Biochemist: The target is a Nudix hydrolase domain-containing protein from Cunninghamellaceae.

Target sequence: MLYVDALRKIGERLQNDSSLRIPSPPSQPRRACVALILRWHTKRPDLVSAADSHSGKPKTIQEFLGQPWVKDDVEGQAELLFMQRATRTGDRWSGHVAYIGGKNEPGETDFETVTREVLEESGLDLTSDSFVQLGRLDDREIISTFNKQLMMILIPFVFLQVVPYTPDLELEEDEVASVECKLRGRGYIEREKN

Starting minibinder: MSKEKIKIFWIDIEPLEKVLKNGSEEDLLKLIKDGGGVKYVALVFPDFIDDDDDLDEEEIEKIMSEIFLDILKQLLDLAEDEE

Predicted structure:
Amino acid sequence: MLYVDALRKIGERLQNDSSLRIPSPPSQPRRACVALILRWHTKRPDLVSAADSHSGKPKTIQEFLGQPWVKDDVEGQAELLFMQRATRTGDRWSGHVAYIGGKNEPGETDFETVTREVLEESGLDLTSDSFVQLGRLDDREIISTFNKQLMMILIPFVFLQVVPYTPDLELEEDEVASVECKLRGRGYIEREKN
Amino acid sequence: MSKEKIKIFWIDIEPLEKVLKNGSEEDLLKLIKDGGGVKYVALVFPDFIDDDDDLDEEEIEKIMSEIFLDILKQLLDLAEDEE
């Protein structure tokens, strides 16, 4: 069975840090970062209560794999996170599916970029104790086939959610959801948004 | 700025890995589409392509889709059994 074993193998193999790292040349400093975010989707909420009563959140993949809602849930699933932008006006990328990410800002490290973009787009705080970084995959040069020029370097990070429930997403139309697209907001509207 | 909604969704990696090994690109795109309830898939990272770039949209979509699939393959190859 490859469910939990898949996460273990990914984590162990990323620890070797053999991934390709590509620096930006001075002539094309553009970098973009994306996050591949994994989780264990437990089917045994009873095992979650047993784990939470006393220990802190896992800080390593080894601690995560030892949690009852992971190791003892034989029907759980390893899952990967994707994003779709559903805008219509002016956005030529509407409807596409992507990993979460975006381009670096001046002065940011790659890690700062990926954590900022994920927080802005999804509300997930990858620097919090709900996640651990497993490693990085190879950097990629993105080269235009039209003029053969480097467009950017792409940096993919891999993270693991180490808590059993995904934090609420800001995309649930809290007060941030939209000034006029604010459809409902049990969210912060209830949290005293006023 | 008011924006439409962004949909975030999880897909089980076991069928993704199986389709990457034994299926077609069409099978993979269908799996992702069905998991997200989308009409089509081509991967574009938000806001990292400048609007001033004089690039053909079709070329950019092709490049980004290839990179998306290559990254997914690299990740899921790490999950392979080595017998």
């Amino acid at each position: 069975m490859l469910y939990v074993d898949a996460l273990r193998k990914i984590g162990e193999r990323l620890q070797n840090d053999s991934s390709l790292r590509i620096p930006s040349p001075p002539s094309q400093p553009r970098r973009a970062c994306v996050a591949l975010i994994l989780r264990w989707h437990t089917k045994r909420p009873d095992l979650v209560s047993a784990a939470d009563s006393h220990s802190g959140k896992p800080k390593t993949i080894q601690e995560f794999l030892g949690q009852p809602w992971v190791k003892d849930d034989v029907e759980g699933q390893a899952e990967l996170l994707f994003m779709q932008r559903a805008t219509r006006t002016g956005d030529r990328w509407s409807g596409h599916v992507a990993y979460i990410g975006g381009k670096n800002e001046p002065g940011e490290t790659d890690f700062e970029t990926v954590t900022r973009e994920v927080l802005e787009e999804s509300g997930l705080d990858l620097t919090s104790d709900s996640f651990v970084q497993l490693g990085r995959l190879d950097d990629r040069e993105i080269i235009s086939t039209f003029n053969k020029q480097l467009m950017m370097i792409l940096i993919p990070f891999v993270f693991l959610q180490v808590v059993p429930y995904t934090p609420d997403l800001e995309l649930e139309e809290d007060e941030v959801a939209s000034v006029e697209c604010k459809l409902r907001g049990r969210g912060y509207i209830e949290r005293e948004k006023n | 700025m008011s924006k439409e909604k962004i949909k975030i969704f999880w897909i089980d990696i076991e069928p993704l890995e199986k389709v990457l090994k034994n299926g077609s690109e069409e099978d993979l795109l269908k799996l992702i589409k069905d998991g997200g309830g989308v009409k089509y898939v081509a991967l574009v990272f938000p806001d990292f392509i400048d609007d001033d770039d004089d690039l053909d949209e079709e070329e950019i979509e092709k490049i980004m889709s290839e990179i998306f699939l290559d990254i997914l393959k690299q990740l899921l190859d790490l999950a392979e059994d080595e017998e």

Structural biologist: Every structure and effect here comes from computational prediction, not measurement.

Biochemist: The first trial is Ile11Ser/Leu16Val. Both original binder residues touch target Phe82. Is that a gain or a loss for binding?

Structural biologist: A predicted loss. Ser11 keeps the backbone hydrogen bond to target Leu80 and still meets Phe82, but Val16 falls out of reach. Smaller side chains probably cover that aromatic ring less well.

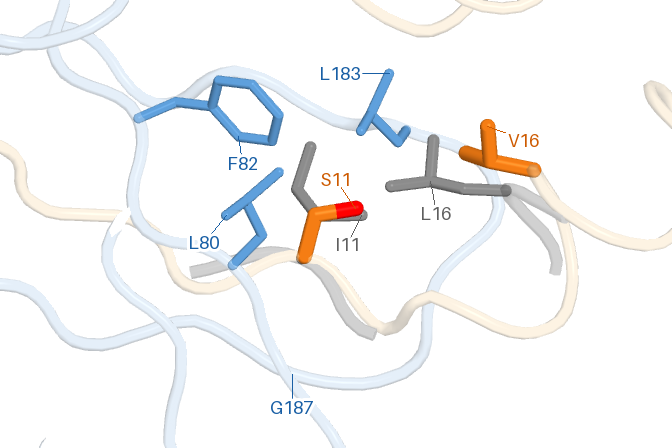
Ile11Ser/Leu16Val near target Leu80 and Phe82, with old side chains gray, new ones orange and target residues blue. Dashes in these pictures mark polar contacts in a single prediction; the text follows the consensus of the predictions, so the two can differ.

Biochemist: In the binder's third helix, Glu61 grazes target Trp93 and His96, while Gln74 hydrogen-bonds to target Asp138 and Arg140. How does Glu61Ile/Gln74Glu alter recognition?

Structural biologist: Predicted recognition is about unchanged. Ile61 stays peripheral. Glu74 forms a salt bridge with Arg140 but sits beside the negative Asp138, so attraction and repulsion may cancel.

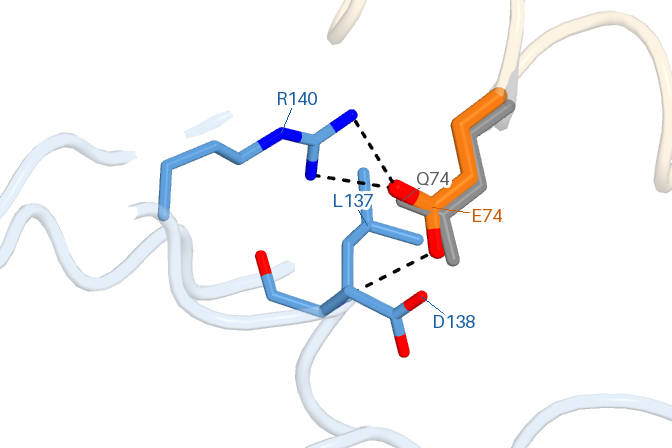
Gln74Glu with target Leu137, Asp138 and Arg140.

Biochemist: Would ordering Ile11Val/Tyr40Phe/Leu55Met give me a better binder? Besides Ile11, it changes loop residues touching target His96 and Met151, respectively.

Structural biologist: No, an equivalent one is expected. Val11 preserves isoleucine's contacts, Phe40 moves to target Val97, and Met55 adds target Ser144. These conservative swaps seem to preserve the fit.

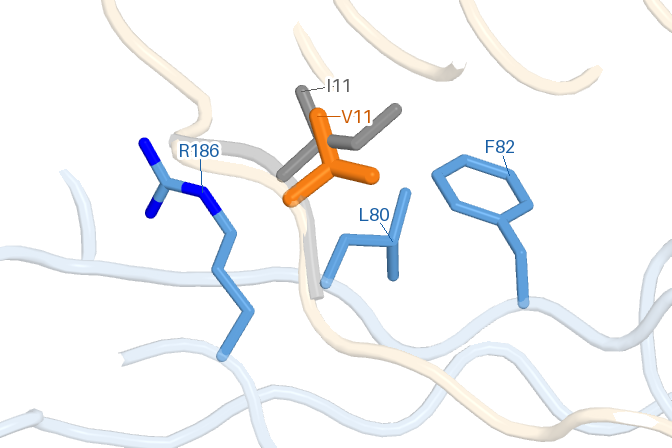
Ile11Val with target Leu80 and Phe82.

Biochemist: Binder Ile8, in the strand, touches target Leu81 and Ser122. Leu75 lies against target Ile10, Leu36, Leu80 and Val158. Gain or loss for Ile8Leu/Leu75Tyr?

Structural biologist: The prediction is a loss. Leu8 trades Leu81 for target Met83 and Ile100, and Tyr75 adds target Leu38. Tyrosine might crowd that hydrophobic patch, but either mutation could be responsible.

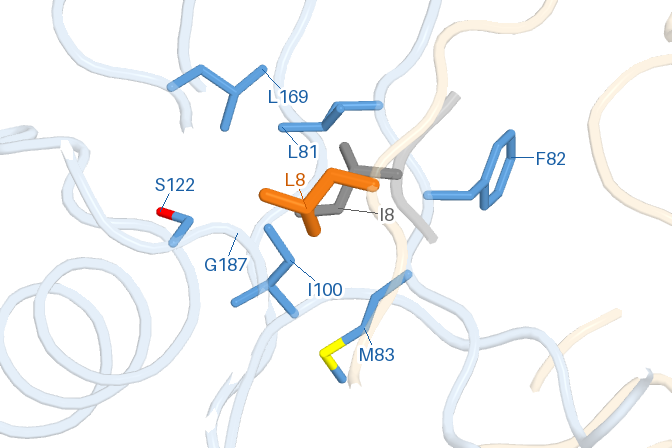
Ile8Leu with target Leu81, Met83, Ile100 and Ser122.

Biochemist: Binder loop residue Asp47 sits near a like charge, target Glu121. What does Asp47Glu/Leu75Glu do to recognition?

Structural biologist: Very little, as modelled. Glu47 finds a salt bridge with target Arg85, while Glu75 retains only Leu36 and Val158. Better charge pairing may offset poorer hydrophobic packing.

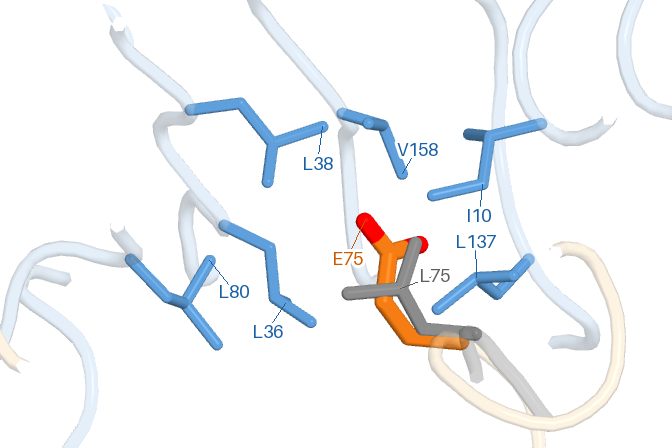
Leu75Glu with target Ile10, Leu36, Leu80 and Val158.

Biochemist: Binder Ile13 rests against target Ala78, Glu79 and Leu80, and the backbone of binder Leu72 hydrogen-bonds to target Tyr99. Should I order Ile11Phe/Ile13Phe/Leu72Glu?

Structural biologist: No, it is predicted to be far worse. Phe11 keeps isoleucine's partners, Phe13 exchanges Glu79 and Leu80 for target Ala6 and Ile10, and Glu72 still bonds to Tyr99. Added bulk and a charge in hydrophobic surroundings are both plausible causes.

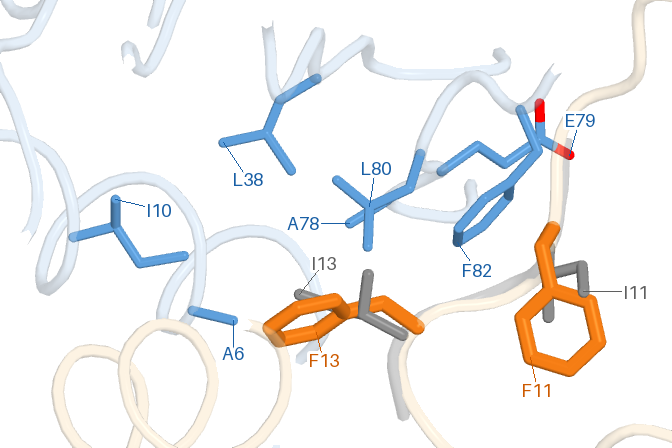
Ile13Phe and Ile11Phe with target Ala6, Ile10, Ala78, Leu80 and Phe82.

Biochemist: Next is Glu4Tyr/Ile13Gly/Ile71Glu. Binder Glu4 only skims the target around Arg88, while Ile71 nestles among target Leu36, Tyr99, Arg140 and Pro156. Gain or loss?

Structural biologist: A large predicted loss, and the binder shifts. Tyr4 has no lasting partner, Gly13 loses isoleucine's packing and backbone bond to Ala78, and Glu71 leaves Leu36 while pairing with Arg140. That salt bridge probably cannot replace the missing hydrophobic contact.

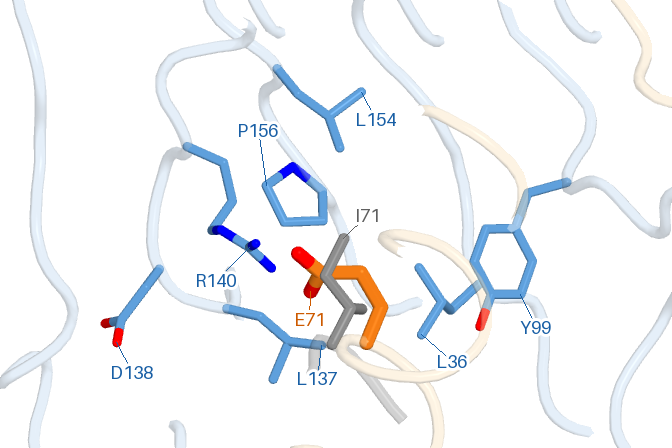
Ile71Glu with target Leu36, Tyr99, Arg140 and Pro156.

Biochemist: Binder Phe68 touches target Phe82 and Tyr99, and Ala79 touches target Ala6 and Ile10. How does Glu4His/Phe68Ser/Ala79Ile affect recognition?

Structural biologist: Computed recognition holds about steady. His4 is marginal, Ser68 keeps only a backbone bond to Tyr99, and Ile79 adds one to target Lys9. The ring seems dispensable, unless Ile79 compensates.

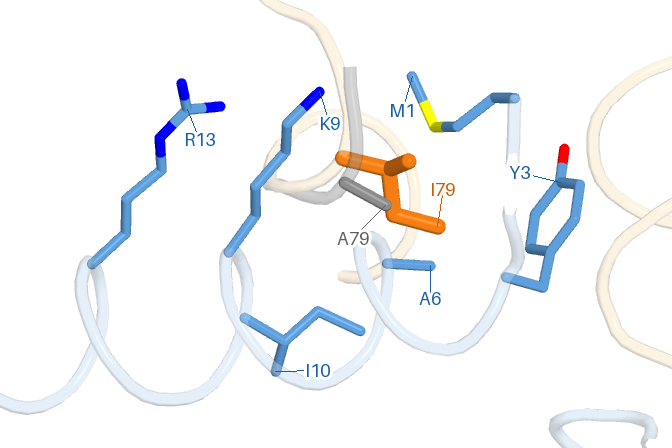
Ala79Ile with target Ala6, Lys9 and Ile10.

Biochemist: Would Asp51Glu/Glu57Gly/Glu59Tyr make a better binder? Asp51 grazes target Arg92, Glu57 leans on it, and Glu59 hydrogen-bonds to the target's Ser144–Phe146 loop.

Structural biologist: No, a comparable one is predicted. Glu51 pairs with target Arg30, Gly57 largely releases Arg92, and Tyr59 still bonds to Thr145. These polar contacts appear exchangeable.

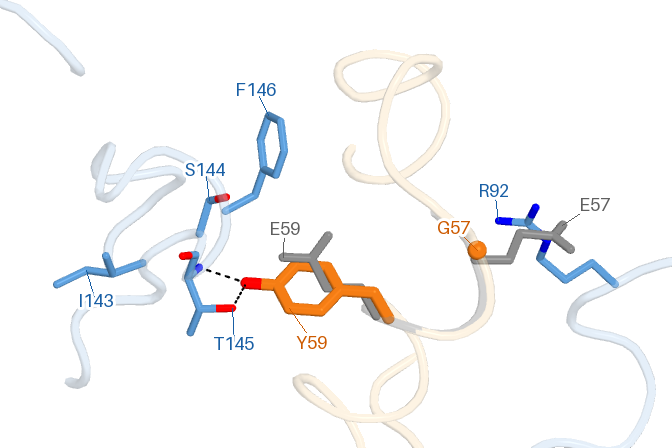
Glu59Tyr and Glu57Gly with target Arg92, Ser144, Thr145 and Phe146.

Biochemist: Binder Asp12 hydrogen-bonds to target Gln77. In the binder's loop, Phe45 touches target Tyr99 and Leu154, and Phe48 touches target Ala32 and Met152. Is Asp12Lys/Phe45Met/Phe48Ile a gain or a loss?

Structural biologist: A predicted gain, so this becomes the template. Lys12 gives up the hydrogen bond but lies along Gln77 and target Glu79, whose charge it complements. Met45 adds target Val34, and Ile48 adds target Gly102 and Lys103. Slimmer side chains may seat the loop better, though no mutation is tested alone.

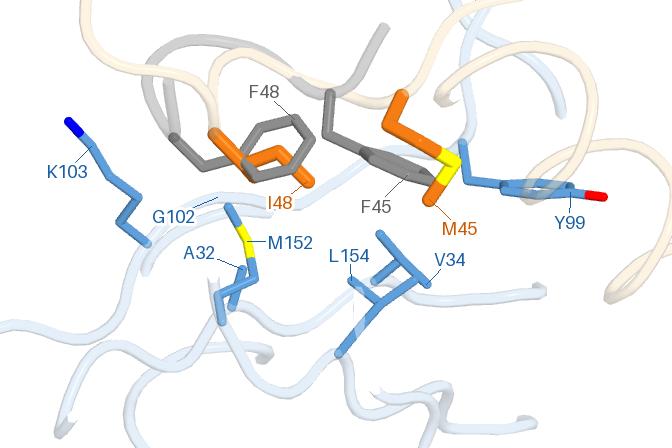
Phe48Ile and Phe45Met with target Ala32, Val34, Gly102, Lys103, Met152 and Leu154.

Biochemist: In this template, Tyr40 only brushes target Gln84 and Gly95, and Glu59 retains its hydrogen bonds. How does Tyr40Ala/Ile48Asp/Glu59Phe alter recognition?

Structural biologist: Predicted recognition worsens, and the binder repositions. Ala40 meets target His96, Phe59 touches Thr145 without hydrogen bonding, and Asp48 swaps all of isoleucine's packing for a salt bridge to target Arg30. Position 48 probably needs a hydrophobic side chain.

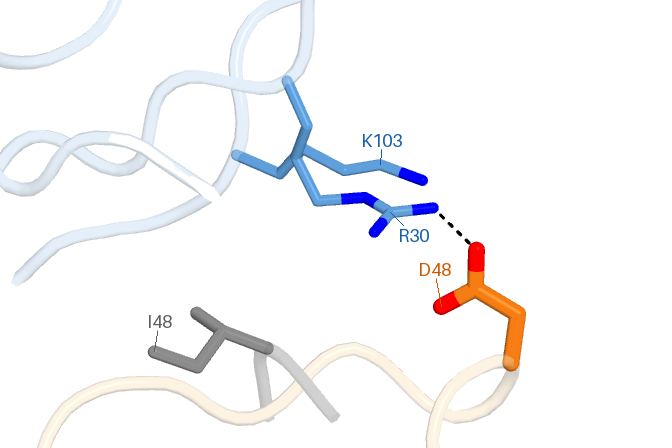
Ile48Asp with target Arg30 and Lys103, the old binder overlaid on the new pose.

Biochemist: Binder Ala42 touches target His96 and makes a backbone bond with target Val97, while Ile11 still meets Phe82. Is Ile11Phe/Ala42Thr worth ordering?

Structural biologist: No, weaker binding is expected. Both positions keep their partners, but the binder moves and its Pro46 loses target Val34 and Gly101. Extra bulk may displace it, though the local contacts don't settle that.

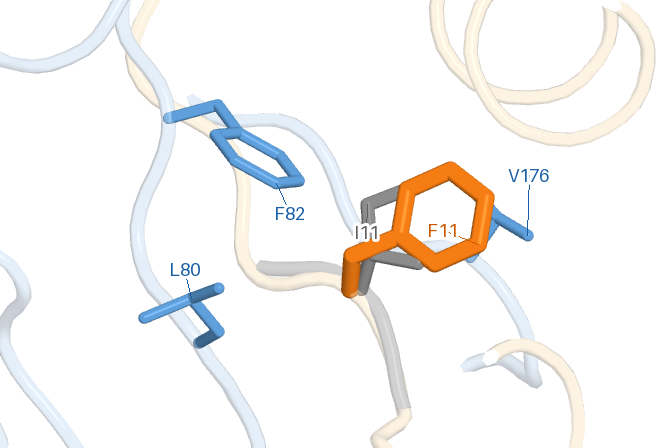
Ile11Phe with target Leu80 and Phe82.

Biochemist: Binder Glu61 now contacts target Trp93, Leu72 bonds to Tyr99, and Ala79 meets Ala6 and Ile10. Gain or loss for Glu61Trp/Leu72Trp/Ala79Ile?

Structural biologist: A large loss is predicted, with an altered pose. Trp61 moves to target His96, Trp72 reaches target Leu80, and Ile79 again bonds to Lys9. Ile79 was tolerated earlier, so the tryptophans are likelier causes, especially as both replacements of Leu72 accompany steep drops.

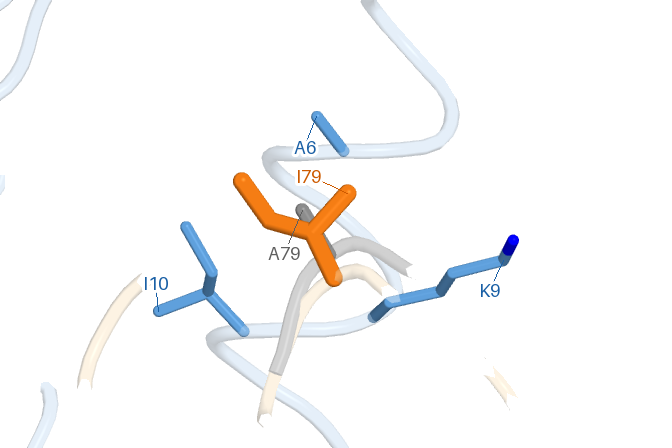
Ala79Ile with target Ala6, Lys9 and Ile10.

Biochemist: What happens to recognition with Lys12Gln/Leu55Val/Phe68Arg? The template's residues touch target Gln77 and Glu79; Met151; and Phe82, Ala98 and Tyr99, respectively.

Structural biologist: It is predicted to worsen as the binder shifts. Gln12 and Val55 keep their neighbours, but Arg68 retains only the backbone bond to Tyr99. Since Ser68 was tolerated, arginine's long, charged side chain or the loss of Lys12's charge may matter more than the missing ring.

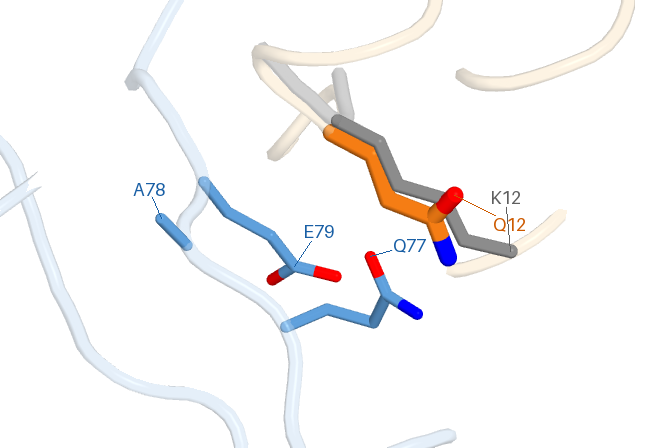
Lys12Gln with target Gln77, Ala78 and Glu79.

Biochemist: Would Glu17Asp/Glu57Asp/Ile71Leu buy me a better binder? Glu17 has no stable partner, Glu57 now touches target Trp93, and Ile71 sits by target Leu36 and Tyr99.

Structural biologist: No, an equivalent one is predicted, despite a changed pose. Asp17 stays free, Asp57 meets target Arg92, and Leu71 trades Leu36 for target Leu137. Unlike glutamate, leucine presumably preserves the hydrophobic fit.

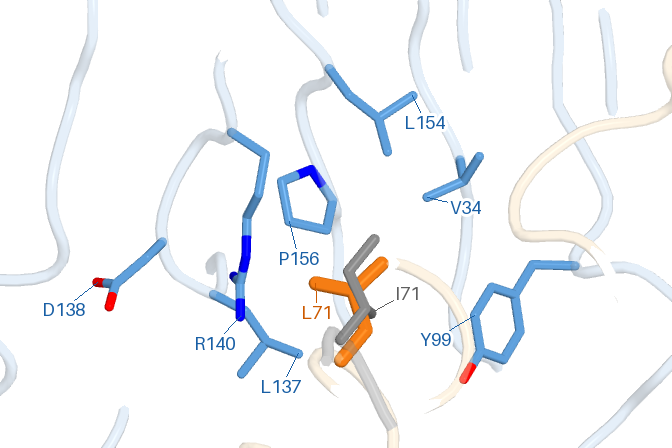
Ile71Leu with target Tyr99, Leu137, Arg140 and Pro156.

Biochemist: Binder Ile32 touches target Val97, Leu55 touches target Met151, and Ile63 skims the stretch around target Ile142. Is Ile32Val/Leu55Phe/Ile63Met a gain or a loss?

Structural biologist: A wash, by prediction. Val32 keeps its contact, Phe55 disengages, and Met63 settles against Ile142. The small gains and losses may balance.

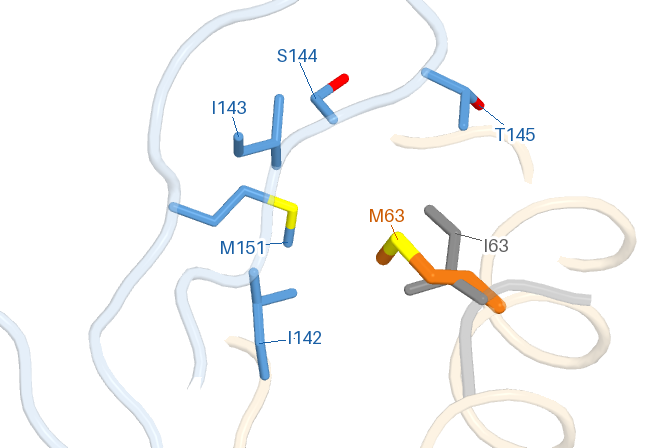
Ile63Met with target Ile142, Ser144 and Thr145.

Biochemist: Binder Val44 touches target His96 and makes a backbone bond with Val97, while Met64 touches target Ile142. How does Val44Ser/Met64Glu alter recognition?

Structural biologist: Predicted recognition improves, making this the template. Ser44 keeps valine's contacts, and Glu64 has no lasting partner. Binder Leu55 gains target Phe146 and Ile63 gains target Thr145, while Glu59 loses hydrogen bonds. The contacts don't clearly explain the improvement.

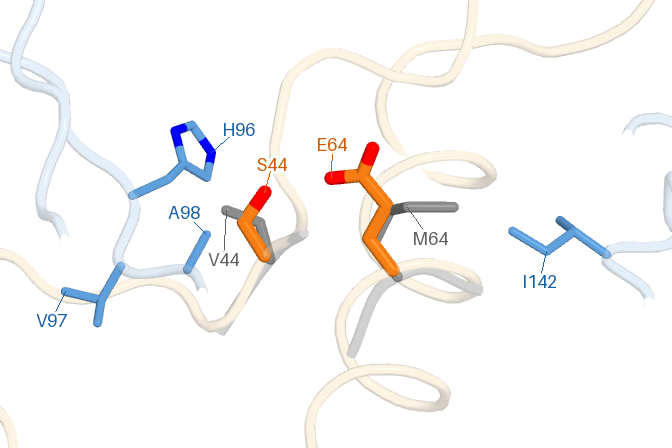
Val44Ser/Met64Glu with target His96, Val97, Ala98 and Ile142.

Biochemist: Which design is best overall?

Structural biologist: The one carrying Asp12Lys/Val44Ser/Phe45Met/Phe48Ile/Met64Glu. It is predicted to bind far better than the start, with a confidently modelled interface.

Final sequence: MSKEKIKIFWIKIEPLEKVLKNGSEEDLLKLIKDGGGVKYVALSMPDIIDDDDDLDEEEIEKIESEIFLDILKQLLDLAEDEE

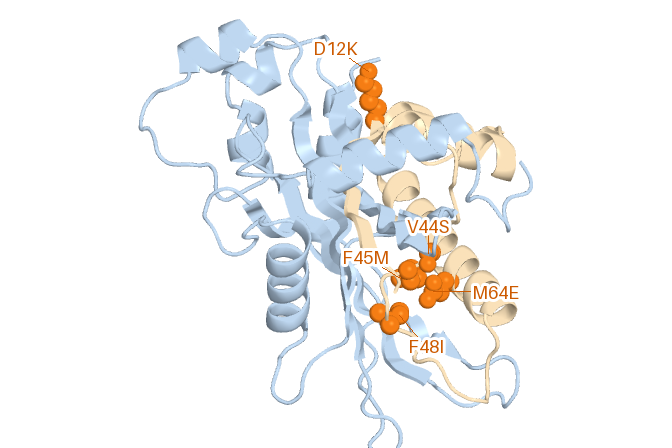
The final complex, with the target pale blue, the binder pale orange and side chains differing from the start as orange spheres.

Biochemist: What does this target want from a binder?

Structural biologist: The predictions favor backbone pairing of binder residues 5 to 13 with the target's Ala78–Ala86 strand. On the binder, they favor isoleucine or valine at 11, isoleucine at 13, and lysine at 12 beside target Glu79. Trp10 and Leu16 supply further hydrophobic contact.

The binder's loop does best in the models with backbone bonds from 42 and 44 to target Val97, and nonaromatic hydrophobic residues at 45 and 48. Its third helix favors isoleucine or leucine at 71 and leucine at 72, near target Tyr99, with polar partners for target Arg140 at 70 and 74. Position 64 accepts glutamate.

The predictions argue against aromatic bulk at binder positions 11, 13 and 72, glycine at 13, and acids at 48, 71 and 72, even when a salt bridge forms. Mutations always come in groups here, so each preference is an inference.